# Designing a minibinder for a Sphingomonadaceae peptidase C39 domain-containing protein

The target is a peptidase C39 domain-containing protein from Sphingomonadaceae.

Target sequence: METRRWHALVRKLAKHASTDDFTIDVERAEFASKPTIDRVFDWIDASLAQRKPVLVHLDGTLNHFSVVAGLTTTRLELFDSAGHKFVMRSSCGMKRGFHIIRPKALLRLAVRPR

Starting binder: MSLLDRLLEEAERAAREYFRERPEYTEGLSPGERADAVFAYASAYYLNLVANLVEKYGDSVLQ

Folding the sequences together gives this model.
């Protein structure tokens, strides 16, 4: 799925999930320049520290949308509807042969009470 | 009940179970903060579920 279509879908579905009591805000990852994978992991870790779950597209070897719910020294822990429990940090990257994480496609959800 | 409504209900159950199994994730949170976290994770799971169905079956899933 193209990044622009992905953003549009997520905003549409976040609106559907919002209630009278809660609004789901969709936040994009913002990097000053092309980030390394370690900068991506730092952003994910910061997001999870605020309890903002991260939506990830694992492209390449696995073409799959997932939710990153935790980050350990070795793993991205997943809260995944297909049952994937984790992927190794060392298997994630931005090159062919990895689970490709595209920085422009990284989103997180923030809840705002109404 | 639409397909999207059913998937959202499933996501809400999954998120409640996820935090029930991991009480440390909500330790020290007020009831309101916990509800916010559960709802955020439910919404993310729902989006994950629908996005994978759209990739596999196309936009008709959104009906």
């Amino acid at each position: 799925m193209e990044t622009r279509r992905w953003h549009a879908l997520v905003r549409k579905l976040a609106k559907h999930a919002s209630t009278d009591d809660f609004t789901i805000d969709v936040e994009r990852a913002e990097f000053a320049s092309k980030p390394t994978i370690d900068r991506v992991f730092d952003w994910i870790d910061a997001s999870l520290a605020q309890r903002k779950p991260v939506l990830v597209h694992l492209d390449g070897t696995l073409n799959h949308f997932s939710v990153v719910a935790g980050l350990t020294t070795t793993r991205l822990e997943l809260f995944d509807s297909a049952g994937h429990k984790f992927v190794m940090r060392s298997s994630c990257g931005m090159k062919r042969g990895f689970h490709i994480i595209r920085p422009k496609a990284l989103l997180r959800l923030a809840v705002r009470p109404r | 009940m639409s397909l999207l409504d059913r998937l959202l209900e499933e996501a809400e159950r999954a998120a409640r179970e996820y935090f029930r199994e991991r009480p440390e994730y909500t330790e020290g949170l007020s009831p309101g903060e916990r509800a916010d976290a559960v709802f955020a994770y439910a919404s993310a799971y729902y989006l994950n579920l629908v996005a994978n169905l759209v990739e596999k079956y196309g936009d008709s899933v959104l009906q």

All structures and binding changes here are computed predictions, not measurements.

## Design 1

Problem: In the binder's second helix, Tyr41 packs against target Pro53, Ala69 and Phe79, and Ala44 against Pro53 and Val67. What do Y41R and A44Q do?

Solution: They bring a large predicted loss. Arg41 loses Pro53, while Gln44 adds target Leu109. Charged and polar groups probably suit this nonpolar patch poorly.

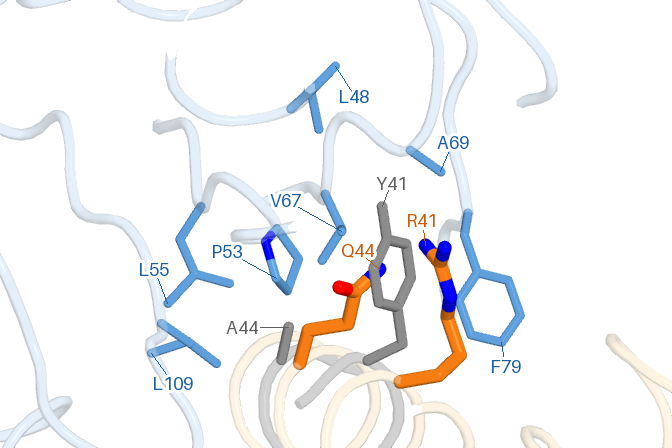
Y41R and A44Q near target Pro53, Val67 and Phe79, with old side chains gray, new ones orange and target residues blue. Throughout, dashed lines are the polar contacts of just the one model drawn; the description keeps to bonds found in a majority of the models.

## Design 2

Problem: On the same helix, binder Phe39 touches target Thr19, Phe22, Ile24 and Val111, and Tyr45 touches Phe79 and Ser81. How do F39Y and Y45V fare?

Solution: The design comes out far behind in the prediction. Tyr39 hydrogen-bonds to the target's Ala17 backbone but keeps only Ile24 of its old partners, and Val45 loses Ser81. The new bond seemingly cannot repay the lost packing.

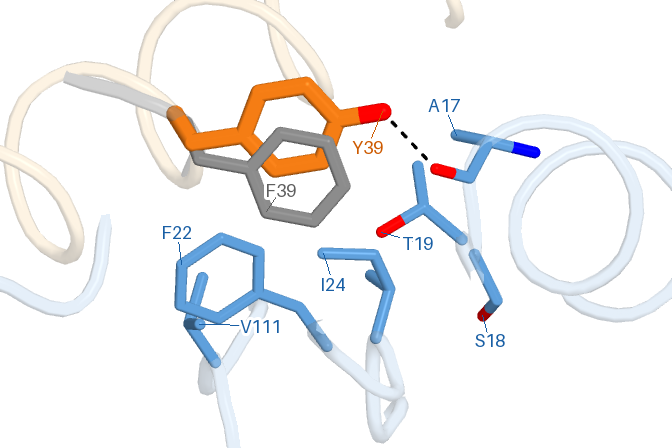
F39Y beside target Ala17, Thr19, Phe22, Ile24 and Val111.

## Design 3

Problem: Binder Tyr41 spans target Pro53, Ala69 and Phe79, while Leu49, also in the second helix, meets Ser81. What follows from Y41L and L49A?

Solution: A predicted loss follows. Leu41 retains only Phe79, and Ala49 hardly reaches Ser81. Both smaller side chains cover less of the target, which may explain the drop.

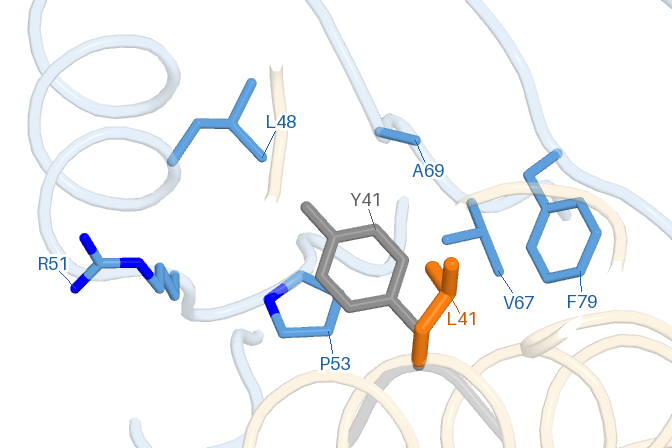
Y41L with target Pro53, Ala69 and Phe79.

## Design 4

Problem: Late in the second helix, binder Val50 rests on target Leu13. Glu55 hydrogen-bonds to the target's Met1 backbone and packs on Met1 and Phe65. What about V50N and E55L?

Solution: The predicted loss is large. Asn50 still meets Leu13, and Leu55 trades Met1 for target Asn63. Placing an amide against leucine and removing a hydrogen bond could both be costly.

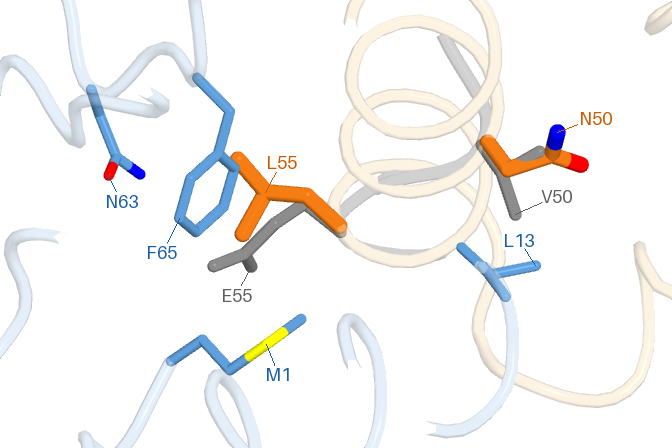
V50N and E55L among target Met1, Leu13, Asn63 and Phe65.

## Design 5

Problem: Leu4, in the binder's first helix, touches target His16. Asn48, midway along the second, hydrogen-bonds to target Ser81 and the Phe65 backbone and packs on Ser66 and Val67. How do L4F and N48F compare with the parent sequence?

Solution: They come out far behind in the prediction. Phe4 finds no lasting partner, and Phe48 lies against target Ser66, Val67, Asp80 and Ser81 without those bonds. A ring may be too bulky for this partly polar site.

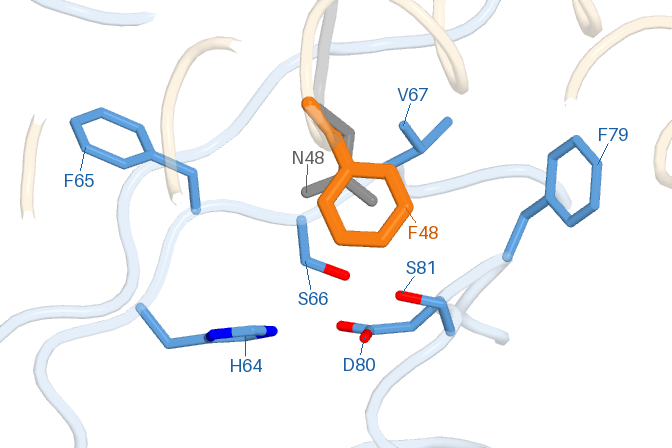
N48F with target Phe65, Ser66, Val67, Asp80 and Ser81.

## Design 6

Problem: Binder Tyr45 lies on target Phe79 and Ser81, and Leu62, in the binder's tail, on Leu9. What is the effect of Y45F and L62Y?

Solution: The result is a predicted loss, although Phe45 adds target Asp80 and Tyr62 adds Lys12. The contacts do not explain it.

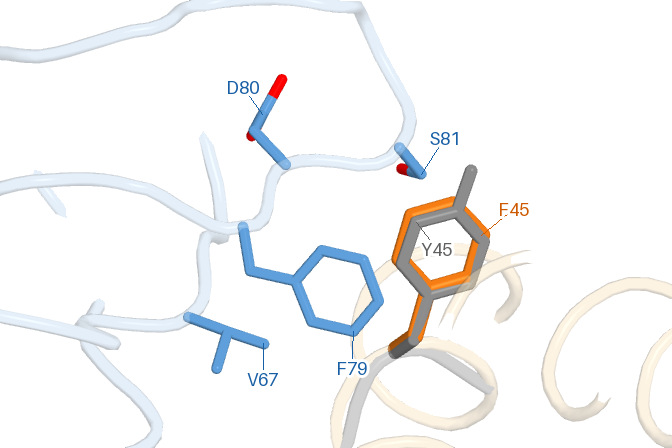
Y45F next to target Phe79, Asp80 and Ser81.

## Design 7

Problem: Binder Leu4 touches target His16, and Leu47, in the second helix, sits among Val10, Leu13, Leu55 and Leu109. What happens with L4I and L47A?

Solution: The prediction is about level, and the parent sequence stays. Ile4 keeps His16, but Ala47 reaches only target Leu55. Losing so much nonpolar packing has surprisingly little net effect, for no evident reason.

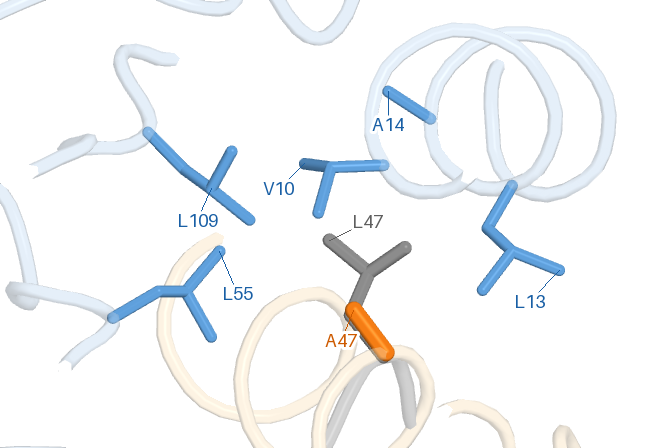
L47A amid target Val10, Leu13, Leu55 and Leu109.

## Design 8

Problem: Binder Tyr45 contacts target Phe79 and Ser81. Farther along the helix, Asn52 packs on target Phe65 and bonds to its backbone. Where do Y45K and N52D lead?

Solution: There is little predicted change, so neither is kept. Lys45 adds target Asp80, while Asp52 loses Phe65 and only grazes His64 and Ser81. A positive charge near Asp80 might offset the missing bond.

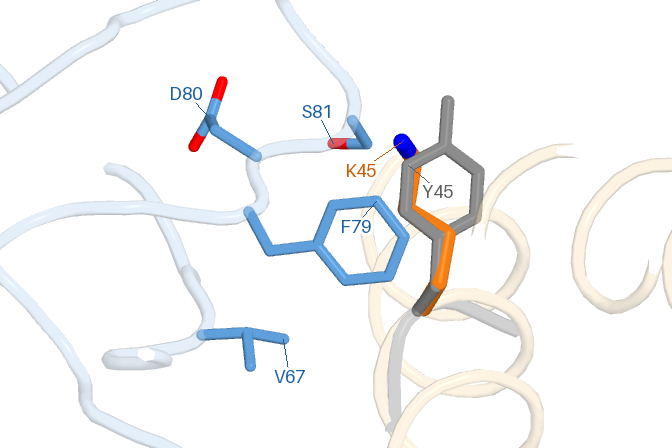
Y45K facing target Phe79, Asp80 and Ser81.

## Design 9

Problem: Asp5, in the binder's first helix, hydrogen-bonds to target His16, and binder Glu55 engages Met1 and Phe65. Do D5N and E55D matter?

Solution: The design comes out behind in the prediction, with the same contacts. The charge removed at position 5 or the shorter reach at 55 may be responsible.

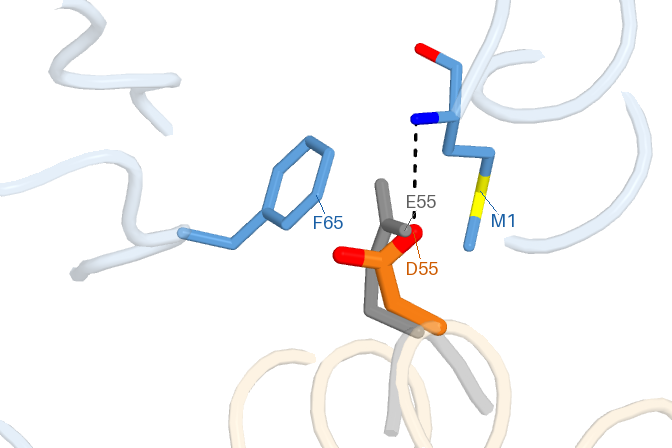
E55D beside target Met1 and Phe65.

## Design 10

Problem: Ala15, in the binder's first helix, packs on target Phe79, and binder Asn52 bonds to the Phe65 backbone. What do A15D and N52S bring?

Solution: They bring a large predicted loss. Neither new residue holds a stable contact, and binder Asp5 and Leu8 release target His16 and Ala17. A charge introduced beside Phe79 may displace the first helix.

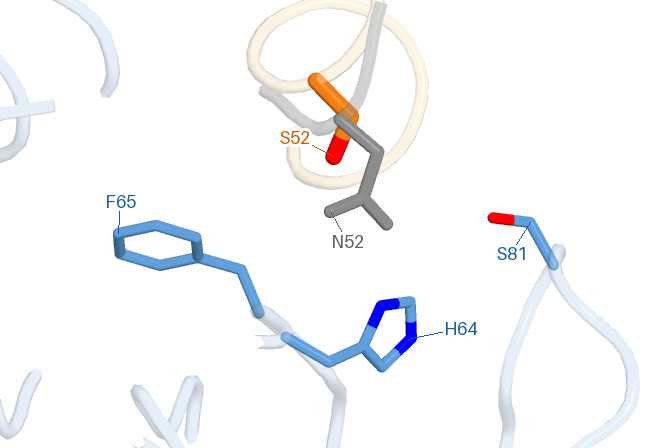
N52S near target His64, Phe65 and Ser81.

## Design 11

Problem: Tyr46, in the binder's second helix, covers target Leu13, His16 and Ala17, while Glu55 bonds to the Met1 backbone. How do Y46K and E55Y fare?

Solution: The pair comes out far behind in the prediction. Lys46 loses its hold on the target, and Tyr55 bonds to target Asn63 instead of Met1. Lysine is probably a poor replacement for a broad ring against the target helix.

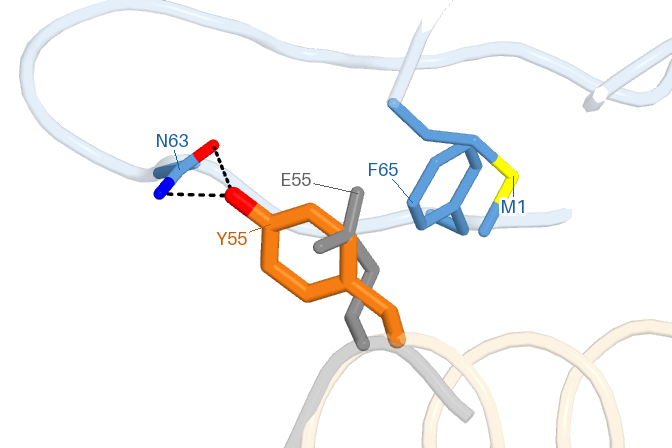
E55Y with target Met1, Asn63 and Phe65.

## Design 12

Problem: Tyr18, in the binder's first helix, touches target Ala69 and Phe79. Binder Leu47 meets Val10, Leu13, Leu55 and Leu109. What comes of Y18F and L47I?

Solution: A predicted gain results, and both swaps enter the parent sequence. Phe18 keeps the same partners, while Ile47 adds target Ala14. Isoleucine's branching may fit this nonpolar pocket better, though neither swap is tested alone.

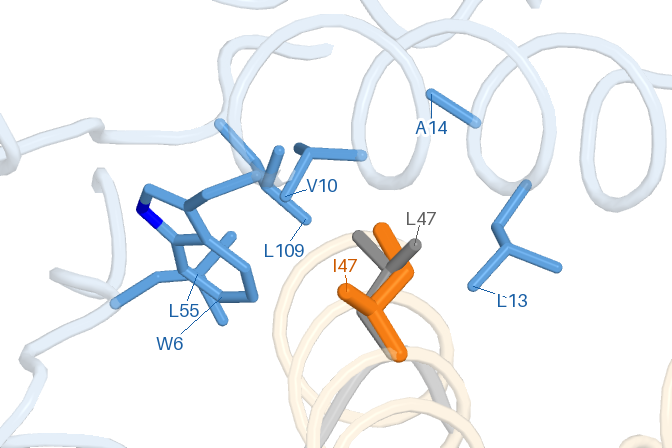
L47I surrounded by target Val10, Leu13, Ala14, Leu55 and Leu109.

## Design 13

Problem: Binder Tyr41 packs on target Pro53, Ala69 and Phe79, and Tyr45 on Phe79 and Ser81. What changes with Y41F and Y45H?

Solution: The prediction hardly moves, and the parent sequence stands. Phe41 preserves its contacts and His45 adds target Asp80. At position 41, the ring seems to matter more than the hydroxyl.

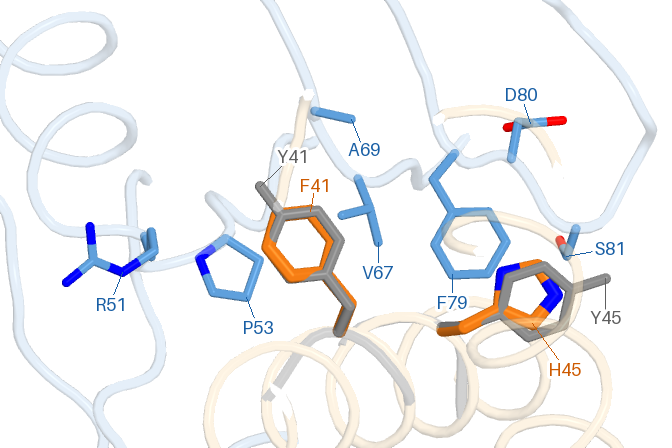
Y41F and Y45H near target Pro53, Ala69, Phe79, Asp80 and Ser81.

## Design 14

Problem: Binder Ala44 faces target Pro53 and Val67, and Glu55 engages Met1 and Phe65. What is the outcome of A44V and E55Y?

Solution: The outcome is a large predicted loss. Val44 adds target Leu55 and Leu109, while Tyr55 leaves Met1 and bonds to Asn63. Both designs that enlarge Ala44 do badly, suggesting crowding, but so does every design that replaces Glu55.

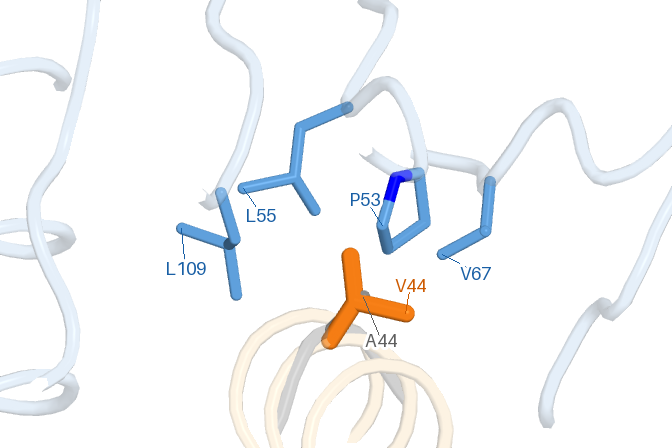
A44V against target Pro53, Leu55, Val67 and Leu109.

## Design 15

Problem: Binder Ile47 sits among target Val10, Leu13, Ala14, Leu55 and Leu109, and Leu49 touches Ser81. What do I47Y and L49T do?

Solution: They come out behind in the prediction. Tyr47 keeps those partners and Thr49 hydrogen-bonds to Ser81, but the binder's first helix loses contacts with target His16, Ala17 and Phe79. That loosening may outweigh the new bond.

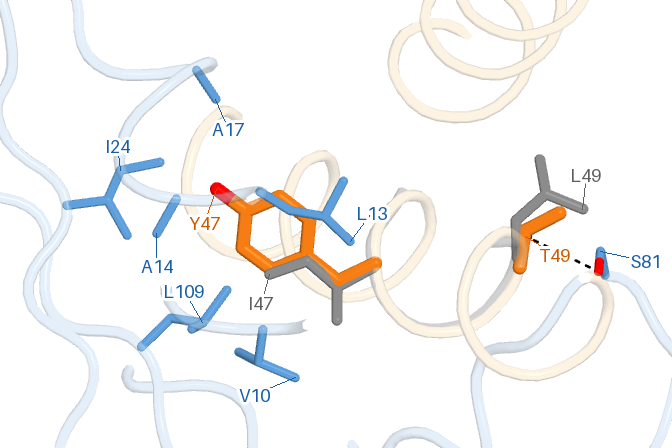
I47Y and L49T with target Val10, Leu13, Ala14, Ser81 and Leu109.

## Design 16

Problem: Binder Phe18 touches target Ala69 and Phe79. Asn48 bonds to target Phe65 and Ser81 and packs on Ser66 and Val67. How do F18Y and N48S fare?

Solution: The design comes out ahead in the prediction and becomes the parent sequence. The restored Tyr18 has the same partners, and Ser48 packs on Phe65 and Ser66 without the old bonds. Binder Ala44 gains target Leu55, Ile47 gains Trp6, and Asn52 bonds to His64. A smaller residue at 48 may let the helix settle closer.

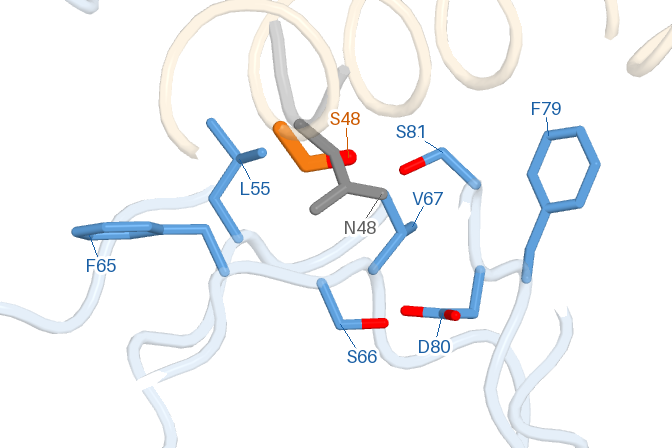
N48S beside target Phe65, Ser66, Val67 and Ser81.

## Design 17

Problem: Tyr25, in the loop between the binder's helices, grazes target Ala69 and Glu77. Binder Tyr46 packs on Leu13 and Ala17 and now bonds to His16. What follows from Y25P and Y46F?

Solution: Predicted binding stays about the same, and neither swap is kept. Pro25 only brushes target Arg51, while Phe46 packs on Leu13 and His16. The ring at 46 may suffice without its hydrogen bond.

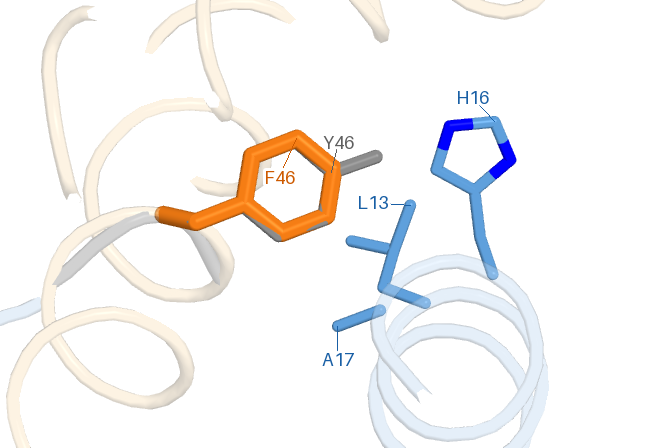
Y46F against target Leu13, His16 and Ala17.

## Design 18

Problem: Binder Tyr25 skims target Ala69 and Glu77, and Ile47 touches Trp6, Val10, Leu13, Ala14, Leu55 and Leu109. What about Y25F and I47Y?

Solution: The prediction is roughly even, leaving the parent sequence in place. Phe25 packs on Ala69, and Tyr47 keeps all but Trp6. The pocket apparently can accommodate a ring, so Tyr47 alone need not explain the loss in design 15.

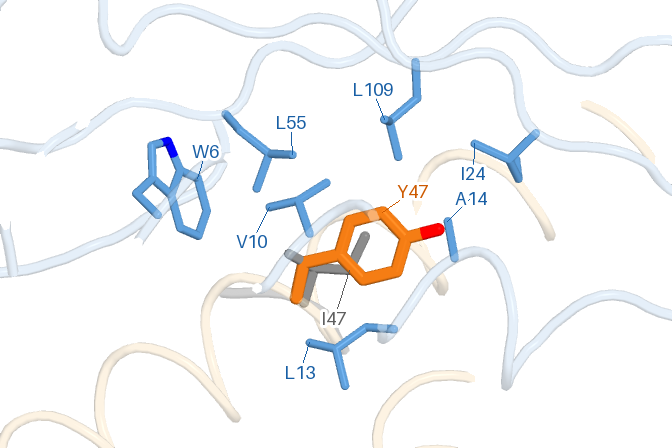
I47Y among target Trp6, Val10, Leu13, Ala14, Leu55 and Leu109.

## What the target wants from a binder

The best overall is design 16, which differs from the start by L47I and N48S. It shows a large predicted gain over the start, with a confidently modelled interface.

Final binder: MSLLDRLLEEAERAAREYFRERPEYTEGLSPGERADAVFAYASAYYISLVANLVEKYGDSVLQ

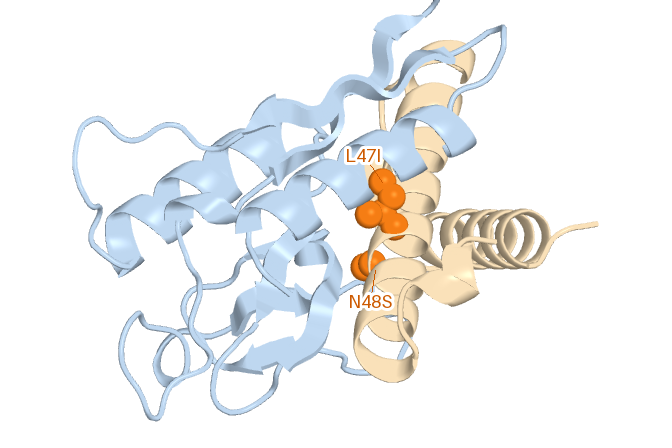
The final complex, with the target pale blue, the binder pale orange and the side chains that differ from the start as orange spheres.

The binder's second helix carries most of the interface. Because the swaps come in pairs, preferences at single positions remain inferences.

The predictions favor rings on the target's nonpolar patches: binder Phe39 against target Phe22, Ile24 and Val111, Tyr or Phe at 41 against Pro53, Ala69 and Phe79, and Tyr or Phe at 46 against Leu13. Between them, they favor a small Ala44, isoleucine at 47 in the pocket around target Val10 and Leu109, and a small Ser48 beside Phe65 and Ser66. Positions 25, 45 and 47 tolerate some variety.

Toward the edges, the predictions favor keeping binder Ala15 against target Phe79, Val50 against Leu13, Asp5 bonded to His16 and Glu55 bonded to the Met1 backbone. They disfavor added bulk at 44 or 48 and charged residues at 15, 41 or 46. Extra contacts alone do not ensure a predicted gain, especially when the first helix loses its grip.